# Notebook: a nanobody against a bacterial DUF2190 family protein

The surface the binder covers is a patch of strands and loops on a DUF2190 family protein from bacteria; the sequence used may be one domain of it. Much of the patch is small and flat, rich in glycine and alanine. Around this lie a few greasy side chains, some polar loop residues, one acidic residue and two basic ones. The binder is a nanobody, a single antibody domain that reaches its target mainly through three loops, CDR1, CDR2 and CDR3.

Every structure here is predicted, and each verdict on binding comes from scoring the interface in those predictions, not from an experiment. Whether any of these designs really binds is unknown.

Target sequence: MKSFVQHGDTLTVVAPTAVGSGEGVLVGSIFGVAVTAAAGGANVPIKTTGVFNLAKTGSQEWNAGDLVYWDNANKRCTTVATGNALIGVAVAPVPDGAGDTIGRVRLNGAFGFPVAA

Starting nanobody sequence: EVQLLESGGGLVQPGGSLRLSCAASGRTDGIYIMAWFRQAPGKERELVSEINHRGGTNYADSVKGRFTISRDNSKNTLYLQMNSLKPEDTAVYYCNALILRGLDFYDYWGQGTLVTVSS

Folding the sequences together gives this model.
Amino acid sequence: MKSFVQHGDTLTVVAPTAVGSGEGVLVGSIFGVAVTAAAGGANVPIKTTGVFNLAKTGSQEWNAGDLVYWDNANKRCTTVATGNALIGVAVAPVPDGAGDTIGRVRLNGAFGFPVAA
Amino acid sequence: EVQLLESGGGLVQPGGSLRLSCAASGRTDGIYIMAWFRQAPGKERELVSEINHRGGTNYADSVKGRFTISRDNSKNTLYLQMNSLKPEDTAVYYCNALILRGLDFYDYWGQGTLVTVSS
Repeated sequence: MKSFVQHGDTLTVVAPTAVGSGEGVLVGSIFGVAVTAAAGGANVPIKTTGVFNLAKTGSQEWNAGDLVYWDNANKRCTTVATGNALIGVAVAPVPDGAGDTIGRVRLNGAFGFPVAA
Repeated sequence: EVQLLESGGGLVQPGGSLRLSCAASGRTDGIYIMAWFRQAPGKERELVSEINHRGGTNYADSVKGRFTISRDNSKNTLYLQMNSLKPEDTAVYYCNALILRGLDFYDYWGQGTLVTVSS
């Protein structure tokens, strides 16, 4: 197929700020998980598909199948859609405790879809 | 392999101030969020304040304007400045660190420091 370039599971983007390995990165509508650390302005490979443990807002119960959004201001996941970007789904439940700040997310492999108010 | 040691708790009168410290030691690379939680007798543990690796902060509504979280990266130390203390601030205060290592997150907790606000 002449139009095929690559699978797209990993993209190289310019890091908008310094990022750590395993950190969620949003560049425009592209969301992924950084494979390596990078300084702001440097190229960084990000995984756009797969299942990852990501930081999550506390005091928020998740059920498997819930839509998950990226809160770029706080650099973590939430089930609150407004003002955030849809990035995938929860694959396991998480309790609603204040200290329940890690969630498992399957990335949608698409763009981060911003949700207007 | 990350150890968190809180200090600065004690007895204080209403309206007083305290500064809590949390020294982090061991493998402290990859700190993503550091936070203060508290647990009063008979209550569930609650988030008091947090600071992320980019310096962004959040506060519980009950402490906003009275408490200030900060971090000294050169000392790997988290602080909580508590002003205008009230009896309802009485609790054991816990330091928490969420660490991103590789592609996984790990959380660590201190043993807590008691803050008592009473006449």

Residues are numbered sequentially along each chain. In the starting model, binder residue Y32 (CDR1) lies against target residues E23, A55 and K75, and its side chain hydrogen-bonds to the backbone of K75. In CDR2, E50 forms a salt bridge with target R76, H53 hydrogen-bonds to E23, N58 to N74, and R54 to T17, although R54 also sits near the like-charged K75. In CDR3, L98 rests on target I102, L100 on G22 and E23, and F105 on N53, L54, A55 and I102, while D104 hydrogen-bonds to N53. Framework residues F37 and W109 cover the target's A98 and G99 loop.

Each mutant below is built on the baseline, the best design so far.

## 1. D107S

The replacement is D107S, near the end of CDR3. This mutant is predicted to bind better than the baseline. D107 only grazes target G99, and S107 makes no lasting contact with the target at all. The gain therefore does not come from a new contact; one possible inference is that an acidic side chain with no partner on the target is a small burden here. S107 is carried forward.

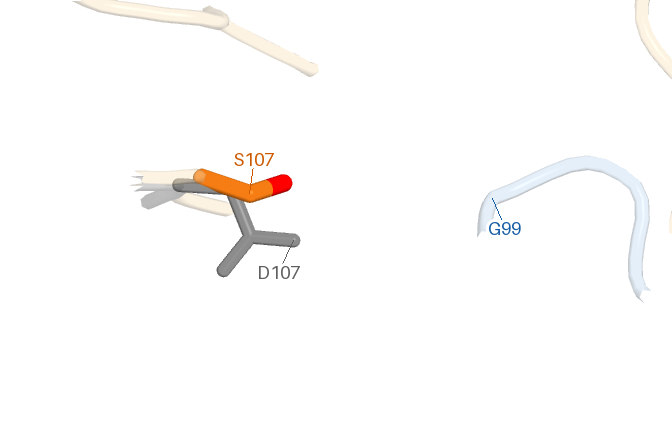
Close-up of D107S beside target residue G99, with the old side chain gray, the new one orange and the target blue. These views use one predicted model apiece and draw its polar contacts as dashes; the text follows the consensus of the predictions, so the two can differ.

## 2. Y32F, I33H, L98V and F105Y

Four replacements come together: Y32F and I33H in CDR1, L98V and F105Y in CDR3. Together they are predicted to impair binding severely, and the baseline stays. In the baseline, Y32 bonds to the backbone of target K75, I33 sits at the edge near R76, L98 covers I102, and F105 rests on L54, A55 and I102. The mutant's interface cannot be modelled with any certainty. F32 lacks the hydroxyl that Y32 uses for its hydrogen bond, which may contribute, but nothing here separates the four changes.

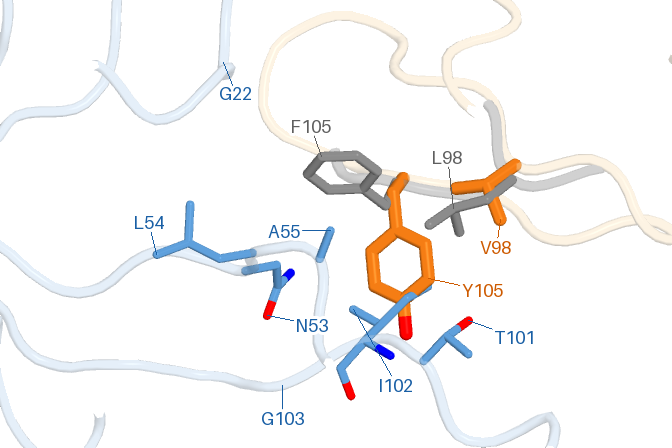
Close-up of F105Y and L98V near target residues N53, L54, A55 and I102, with the variant laid onto the earlier design's pose.

## 3. E50L and L98V

This mutant combines E50L in CDR2 with L98V in CDR3. It is expected to be a much weaker binder, so neither replacement is kept. E50 carries the negative charge that pairs with target R76, and L98 lies against I102. No reliable arrangement is predicted for L50 or V98. Leucine cannot form a salt bridge, so R76 probably loses its partner, though the share owed to each replacement stays open.

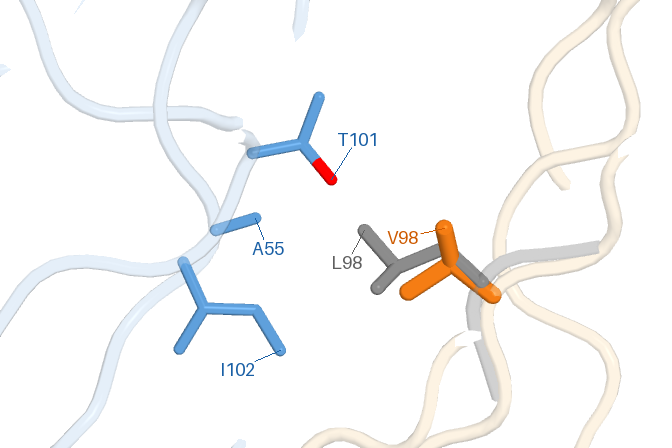
Close-up of L98V near target residues A55, T101 and I102, with the variant laid onto the earlier design's pose.

## 4. Y32V and F105G

Here Y32V in CDR1 is paired with F105G in CDR3. The modelled interface deteriorates sharply, and the baseline is unchanged. Y32 touches target E23, A55 and K75, while F105 covers L54, A55 and I102. Both replacements remove an aromatic ring, and glycine leaves no side chain at all. A likely reason is lost greasy contact, but the pair is not tested apart.

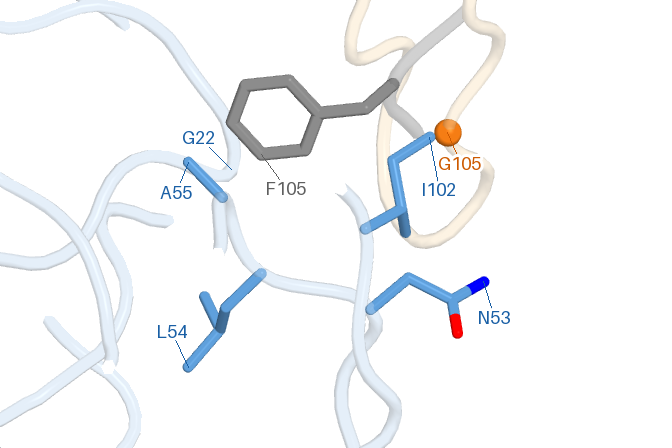
Close-up of F105G among target residues N53, L54, A55 and I102.

## 5. L98I and Y106E

Both replacements, L98I and Y106E, are in CDR3. The pair is expected to hurt binding badly, and the baseline holds. L98 rests on target I102, and Y106 just reaches the same residue. The prediction settles on no dependable position for I98 or E106. Placing a negative charge near greasy I102 is a plausible cost of Y106E, but L98I may matter as much, and this mutant cannot say.

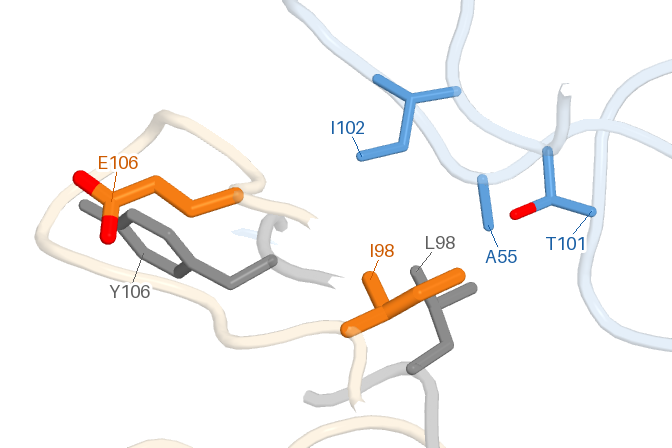
Close-up of L98I and Y106E near target residues A55, T101 and I102.

## 6. L100Q and G102L

L100Q and G102L change two nearby positions in CDR3. Binding is predicted to be far worse than the baseline's, and neither change is kept. L100 sits over target S21, G22 and E23, and G102 lies lightly beside S21 and G22. Q100 swaps a greasy side chain for a polar one, while L102 adds bulk where there was none. That added bulk may crowd the close approach to the target, an inference the failed model can neither confirm nor exclude.

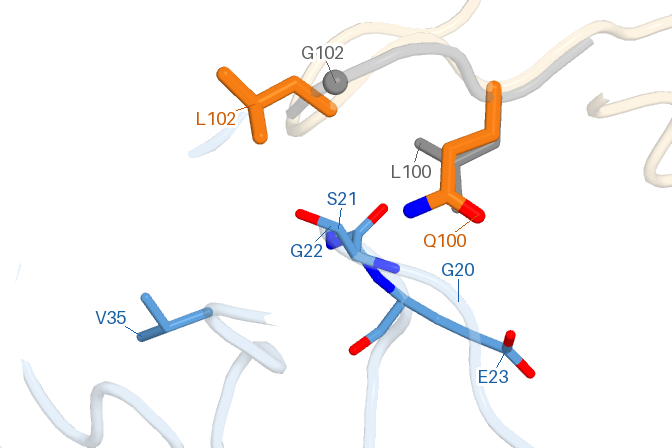
Close-up of L100Q and G102L near target residues S21, G22, E23 and V35, with the variant laid onto the earlier design's pose.

## 7. Y32A and L103F

The replacements are Y32A in CDR1 and L103F in CDR3. This mutant is predicted to bind much worse, and the baseline remains. Y32 supplies both a ring against target E23, A55 and K75 and a hydrogen bond to the backbone of K75. L103 has only light contact with S21, G22, A34 and N53. A32 is too small to replace either role of the tyrosine, which probably hurts; whether the larger F103 adds to the damage is unresolved.

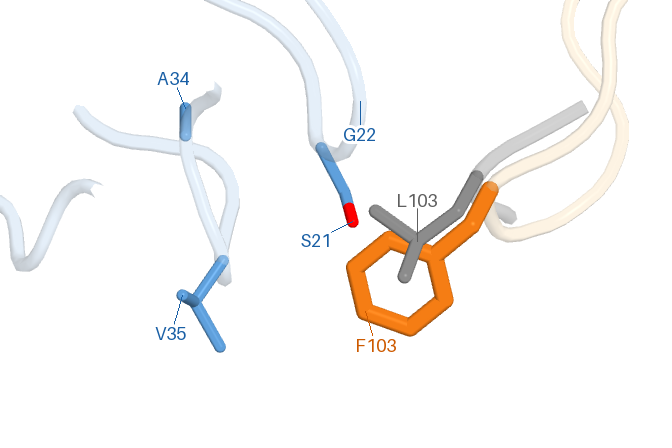
Close-up of L103F near target residues S21, G22, A34 and V35, with the variant laid onto the earlier design's pose.

## 8. I33E and L103S

I33E in CDR1 is joined by L103S in CDR3. The computed result is a large loss, and the baseline carries on. I33 and L103 are both light contacts: I33 touches the edge of target R76, and L103 brushes S21, G22, A34 and N53. E33 would bring a negative charge towards the positive R76, so simple charge attraction does not account for the loss. The contacts leave this result unexplained.

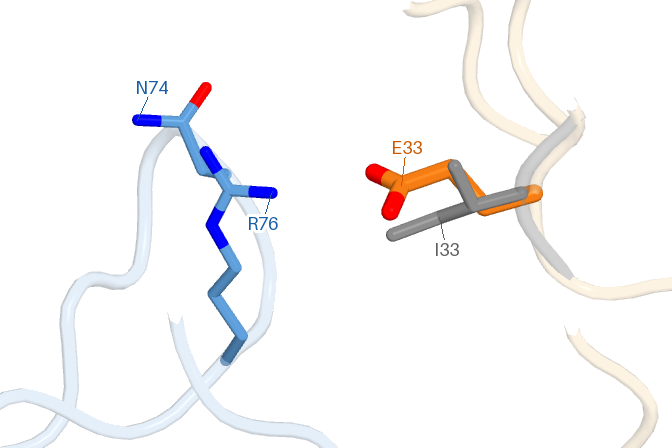
Close-up of I33E near target residues N74 and R76, with the variant laid onto the earlier design's pose.

## 9. H53L, L98D, L100I and G102E

Four replacements are made: H53L in CDR2, and L98D, L100I and G102E in CDR3. Together they are expected to weaken binding greatly, and none is retained. H53 hydrogen-bonds to target E23, L98 rests on I102, L100 covers S21, G22 and E23, and G102 lies beside S21 and G22. None of the new side chains can be placed with assurance. D98 puts a charge against greasy I102, a probable penalty, but the other three changes blur its share.

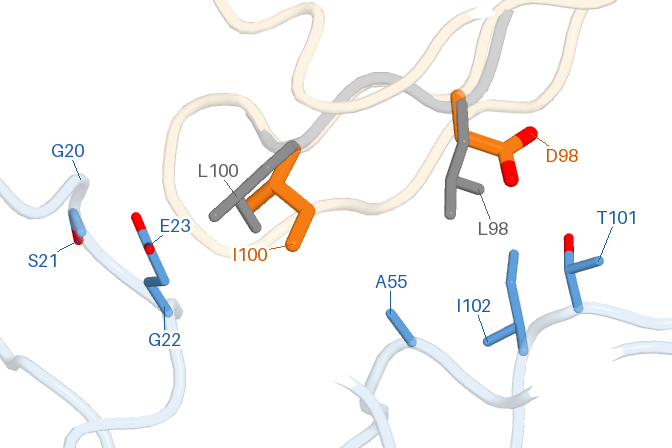
Close-up of L100I and L98D near target residues S21, G22, E23 and I102, with the variant laid onto the earlier design's pose.

## 10. L98V and L100G

This mutant shortens two CDR3 side chains, through L98V and L100G. The modelled interface is much poorer, and the baseline is kept. L98 covers target I102, and L100 covers S21, G22 and E23. V98 is smaller than leucine and G100 has no side chain, so greasy surface is lost at both places. That loss is the likely reason, without showing which position matters more.

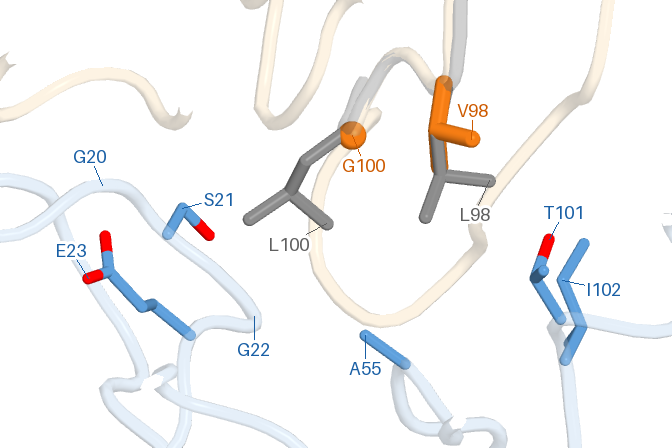
Close-up of L100G and L98V near target residues S21, G22, E23 and I102, with the variant laid onto the earlier design's pose.

## 11. F105R

F105R is a single replacement in CDR3. On its own it is predicted to impair binding severely, so F105 stays. The phenylalanine lies against target L54, A55 and I102, all greasy. R105 is long and positively charged, and the model finds no trustworthy place for it. The probable reason is that a charge is poorly matched to such neighbours.

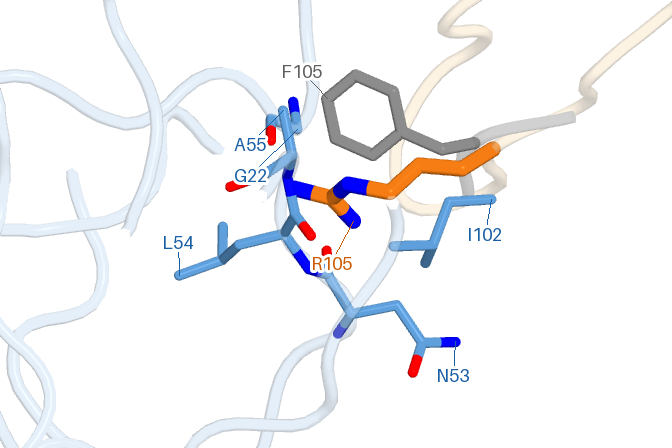
Close-up of F105R near target residues N53, L54, A55 and I102, with the variant laid onto the earlier design's pose.

## 12. Y32R, L100F, G102W and D104S

Y32R in CDR1 comes with L100F, G102W and D104S in CDR3. This mutant is expected to be a far weaker binder, and the baseline stands. Y32 works beside target K75, L100 and G102 lie along S21 and G22, and D104 hydrogen-bonds to N53. The new interface is not resolved. R32 would place a positive charge near the positive K75, a plausible source of repulsion, yet any of the other three changes could be to blame.

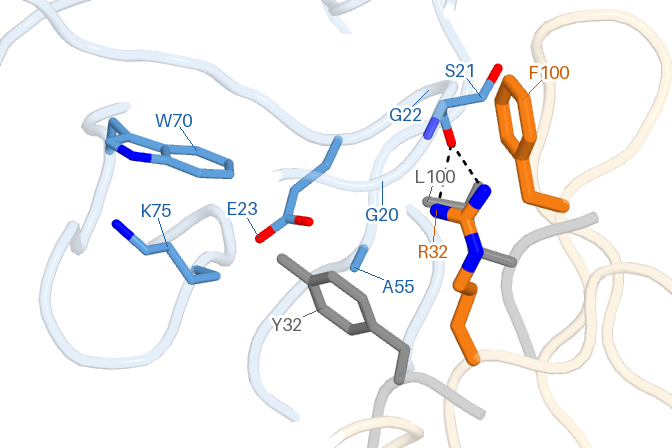
Close-up of Y32R and L100F near target residues G22, E23, A55 and K75.

## 13. L98I

L98I now stands alone. Even so, binding is predicted to be much worse, and L98 remains in the baseline. Leucine here rests on target I102, whereas I98 yields no dependable interface. The two side chains are equally greasy and have the same number of atoms, so neither polarity nor size explains the result. Sensitivity to side-chain shape is a possible inference, but the contacts do not prove it.

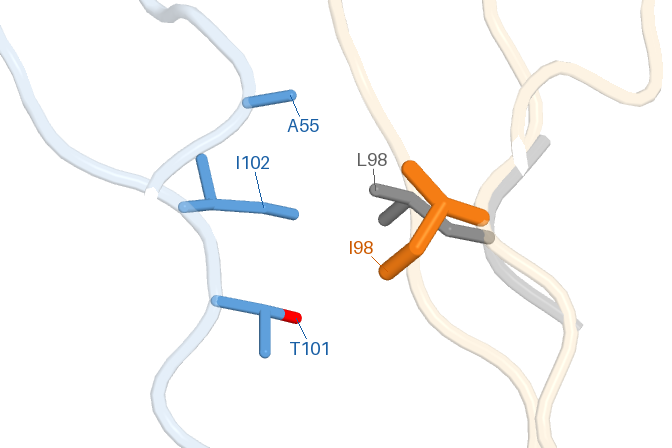
Close-up of L98I near target residues A55, T101 and I102.

## 14. N52D

N52D is a single replacement in CDR2. It is predicted to leave binding about where it was, and the baseline keeps N52. The asparagine only skims target A73, and D52 finds no lasting contact. Nearby, R54 loses its touch against T17. An added negative charge seems to bring little when it has no settled partner on the target.

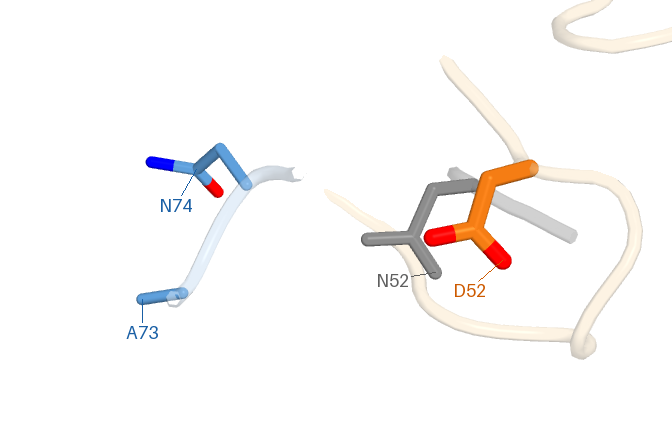
Close-up of N52D near target residues A73 and N74.

## 15. R54Q and L103N

R54Q in CDR2 is combined with L103N in CDR3. The pair is predicted to improve binding by a large margin. R54 hydrogen-bonds to target T17 but sits near the like-charged K75; Q54 keeps the bond to T17 without the charge. L103 makes only loose contact, whereas the side chain of N103 hydrogen-bonds to S21 and to the backbone of G22. Relief from repulsion at K75 is one likely reason, though the pair is never split. Q54 and N103 both enter the baseline.

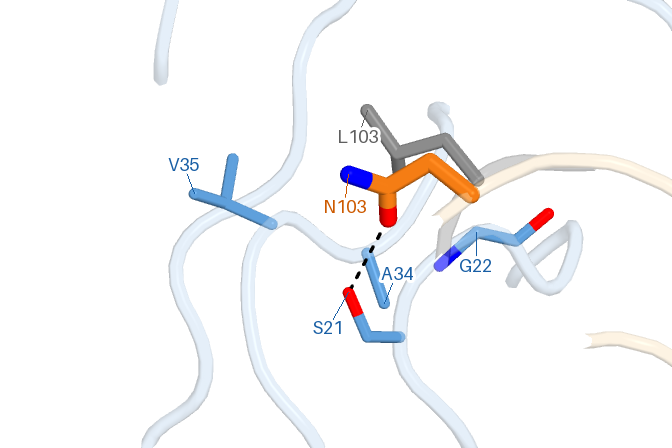
Close-up of L103N near target residues S21, G22, A34 and V35.

## 16. Y32D, I33E, L100Y and F105N

Y32D and I33E in CDR1 join L100Y and F105N in CDR3. The mutant is expected to bind far worse than the new baseline, which is left as it is. Y32 lies against target E23 and A55 and bonds to the backbone of K75, I33 sits near R76, L100 covers G22 and E23, and F105 rests on N53, L54, A55 and I102. No firm interface is predicted after the changes. N105 is polar where its neighbours are largely greasy, a likely cost among several that cannot be separated.

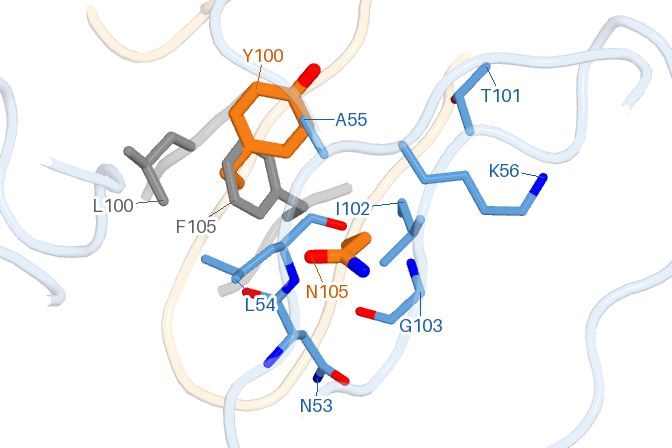
Close-up of F105N and L100Y near target residues N53, L54, A55 and I102, with the variant laid onto the earlier design's pose.

## 17. E50D, N52D, N103L and F105L

E50D and N52D in CDR2 are made with N103L and F105L in CDR3. This mutant is predicted to bind better than the baseline, and all four replacements are carried forward. D50 keeps the salt bridge with target R76, and D52 now forms one with K75. L103 gives up the hydrogen bonds of N103 and rests on V35 instead, while L105 still covers L54, A55 and I102. Elsewhere, H53 now lies against E23, and Q54 reaches K75 and the backbone of A18. The new charge pair at K75 probably helps, but no single replacement can claim the gain.

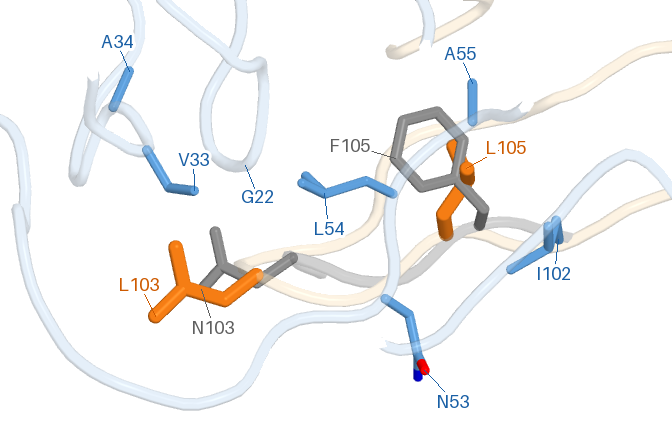
Close-up of F105L and N103L near target residues A34, N53, L54, A55 and I102.

## The final design

The last mutant is the overall best, and it is predicted to bind far better than the starting nanobody. It differs from the start by E50D, N52D, R54Q, L103L restored after a spell as asparagine, F105L and D107S. Its interface is modelled with confidence.

Final nanobody sequence: EVQLLESGGGLVQPGGSLRLSCAASGRTDGIYIMAWFRQAPGKERELVSDIDHQGGTNYADSVKGRFTISRDNSKNTLYLQMNSLKPEDTAVYYCNALILRGLDLYSYWGQGTLVTVSS

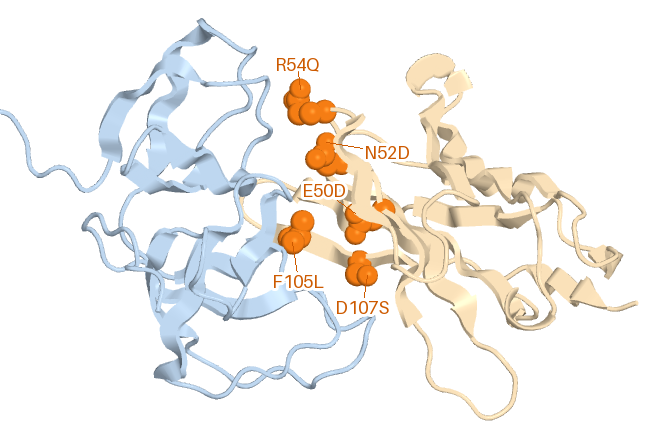
The whole final complex, with the target pale blue, the binder pale orange and the side chains that differ from the start shown as orange spheres.

## What this target wants from a binder

The predictions favor a greasy CDR3 core. L98, resting on target I102, is the most clearly supported position: isoleucine alone is predicted to be very costly, and valine and aspartate appear only in losing combinations. Position 105 needs a greasy side chain against L54, A55 and I102. Arginine alone fails there, while leucine is accepted within a winning group. L100, over G22 and E23, is best left alone, since every replacement tried there belongs to a losing group.

Y32 also looks worth keeping for its ring and its hydrogen bond to the backbone of K75, although it is never changed alone. G102 sits close to the target, and its backbone hydrogen-bonds to S21 in the final model; larger side chains there occur only in losing mutants. Position 103 is more flexible, with both asparagine and leucine found in improved designs.

In CDR2, the basic residues K75 and R76 favor acidic partners. Aspartate or glutamate at position 50 can pair with R76. D52 pairs with K75 in the final model, yet N52D alone brought no gain in an earlier baseline, so its value may depend on its surroundings. At position 54, neutral glutamine appears preferable to arginine near K75, with the caution that it was tested alongside a change at 103.

What to avoid, then, is charge against the greasy patch around I102, positive charge near K75, and bulk at G102. An acidic residue without a partner is also worth questioning, as D107S alone is predicted to help.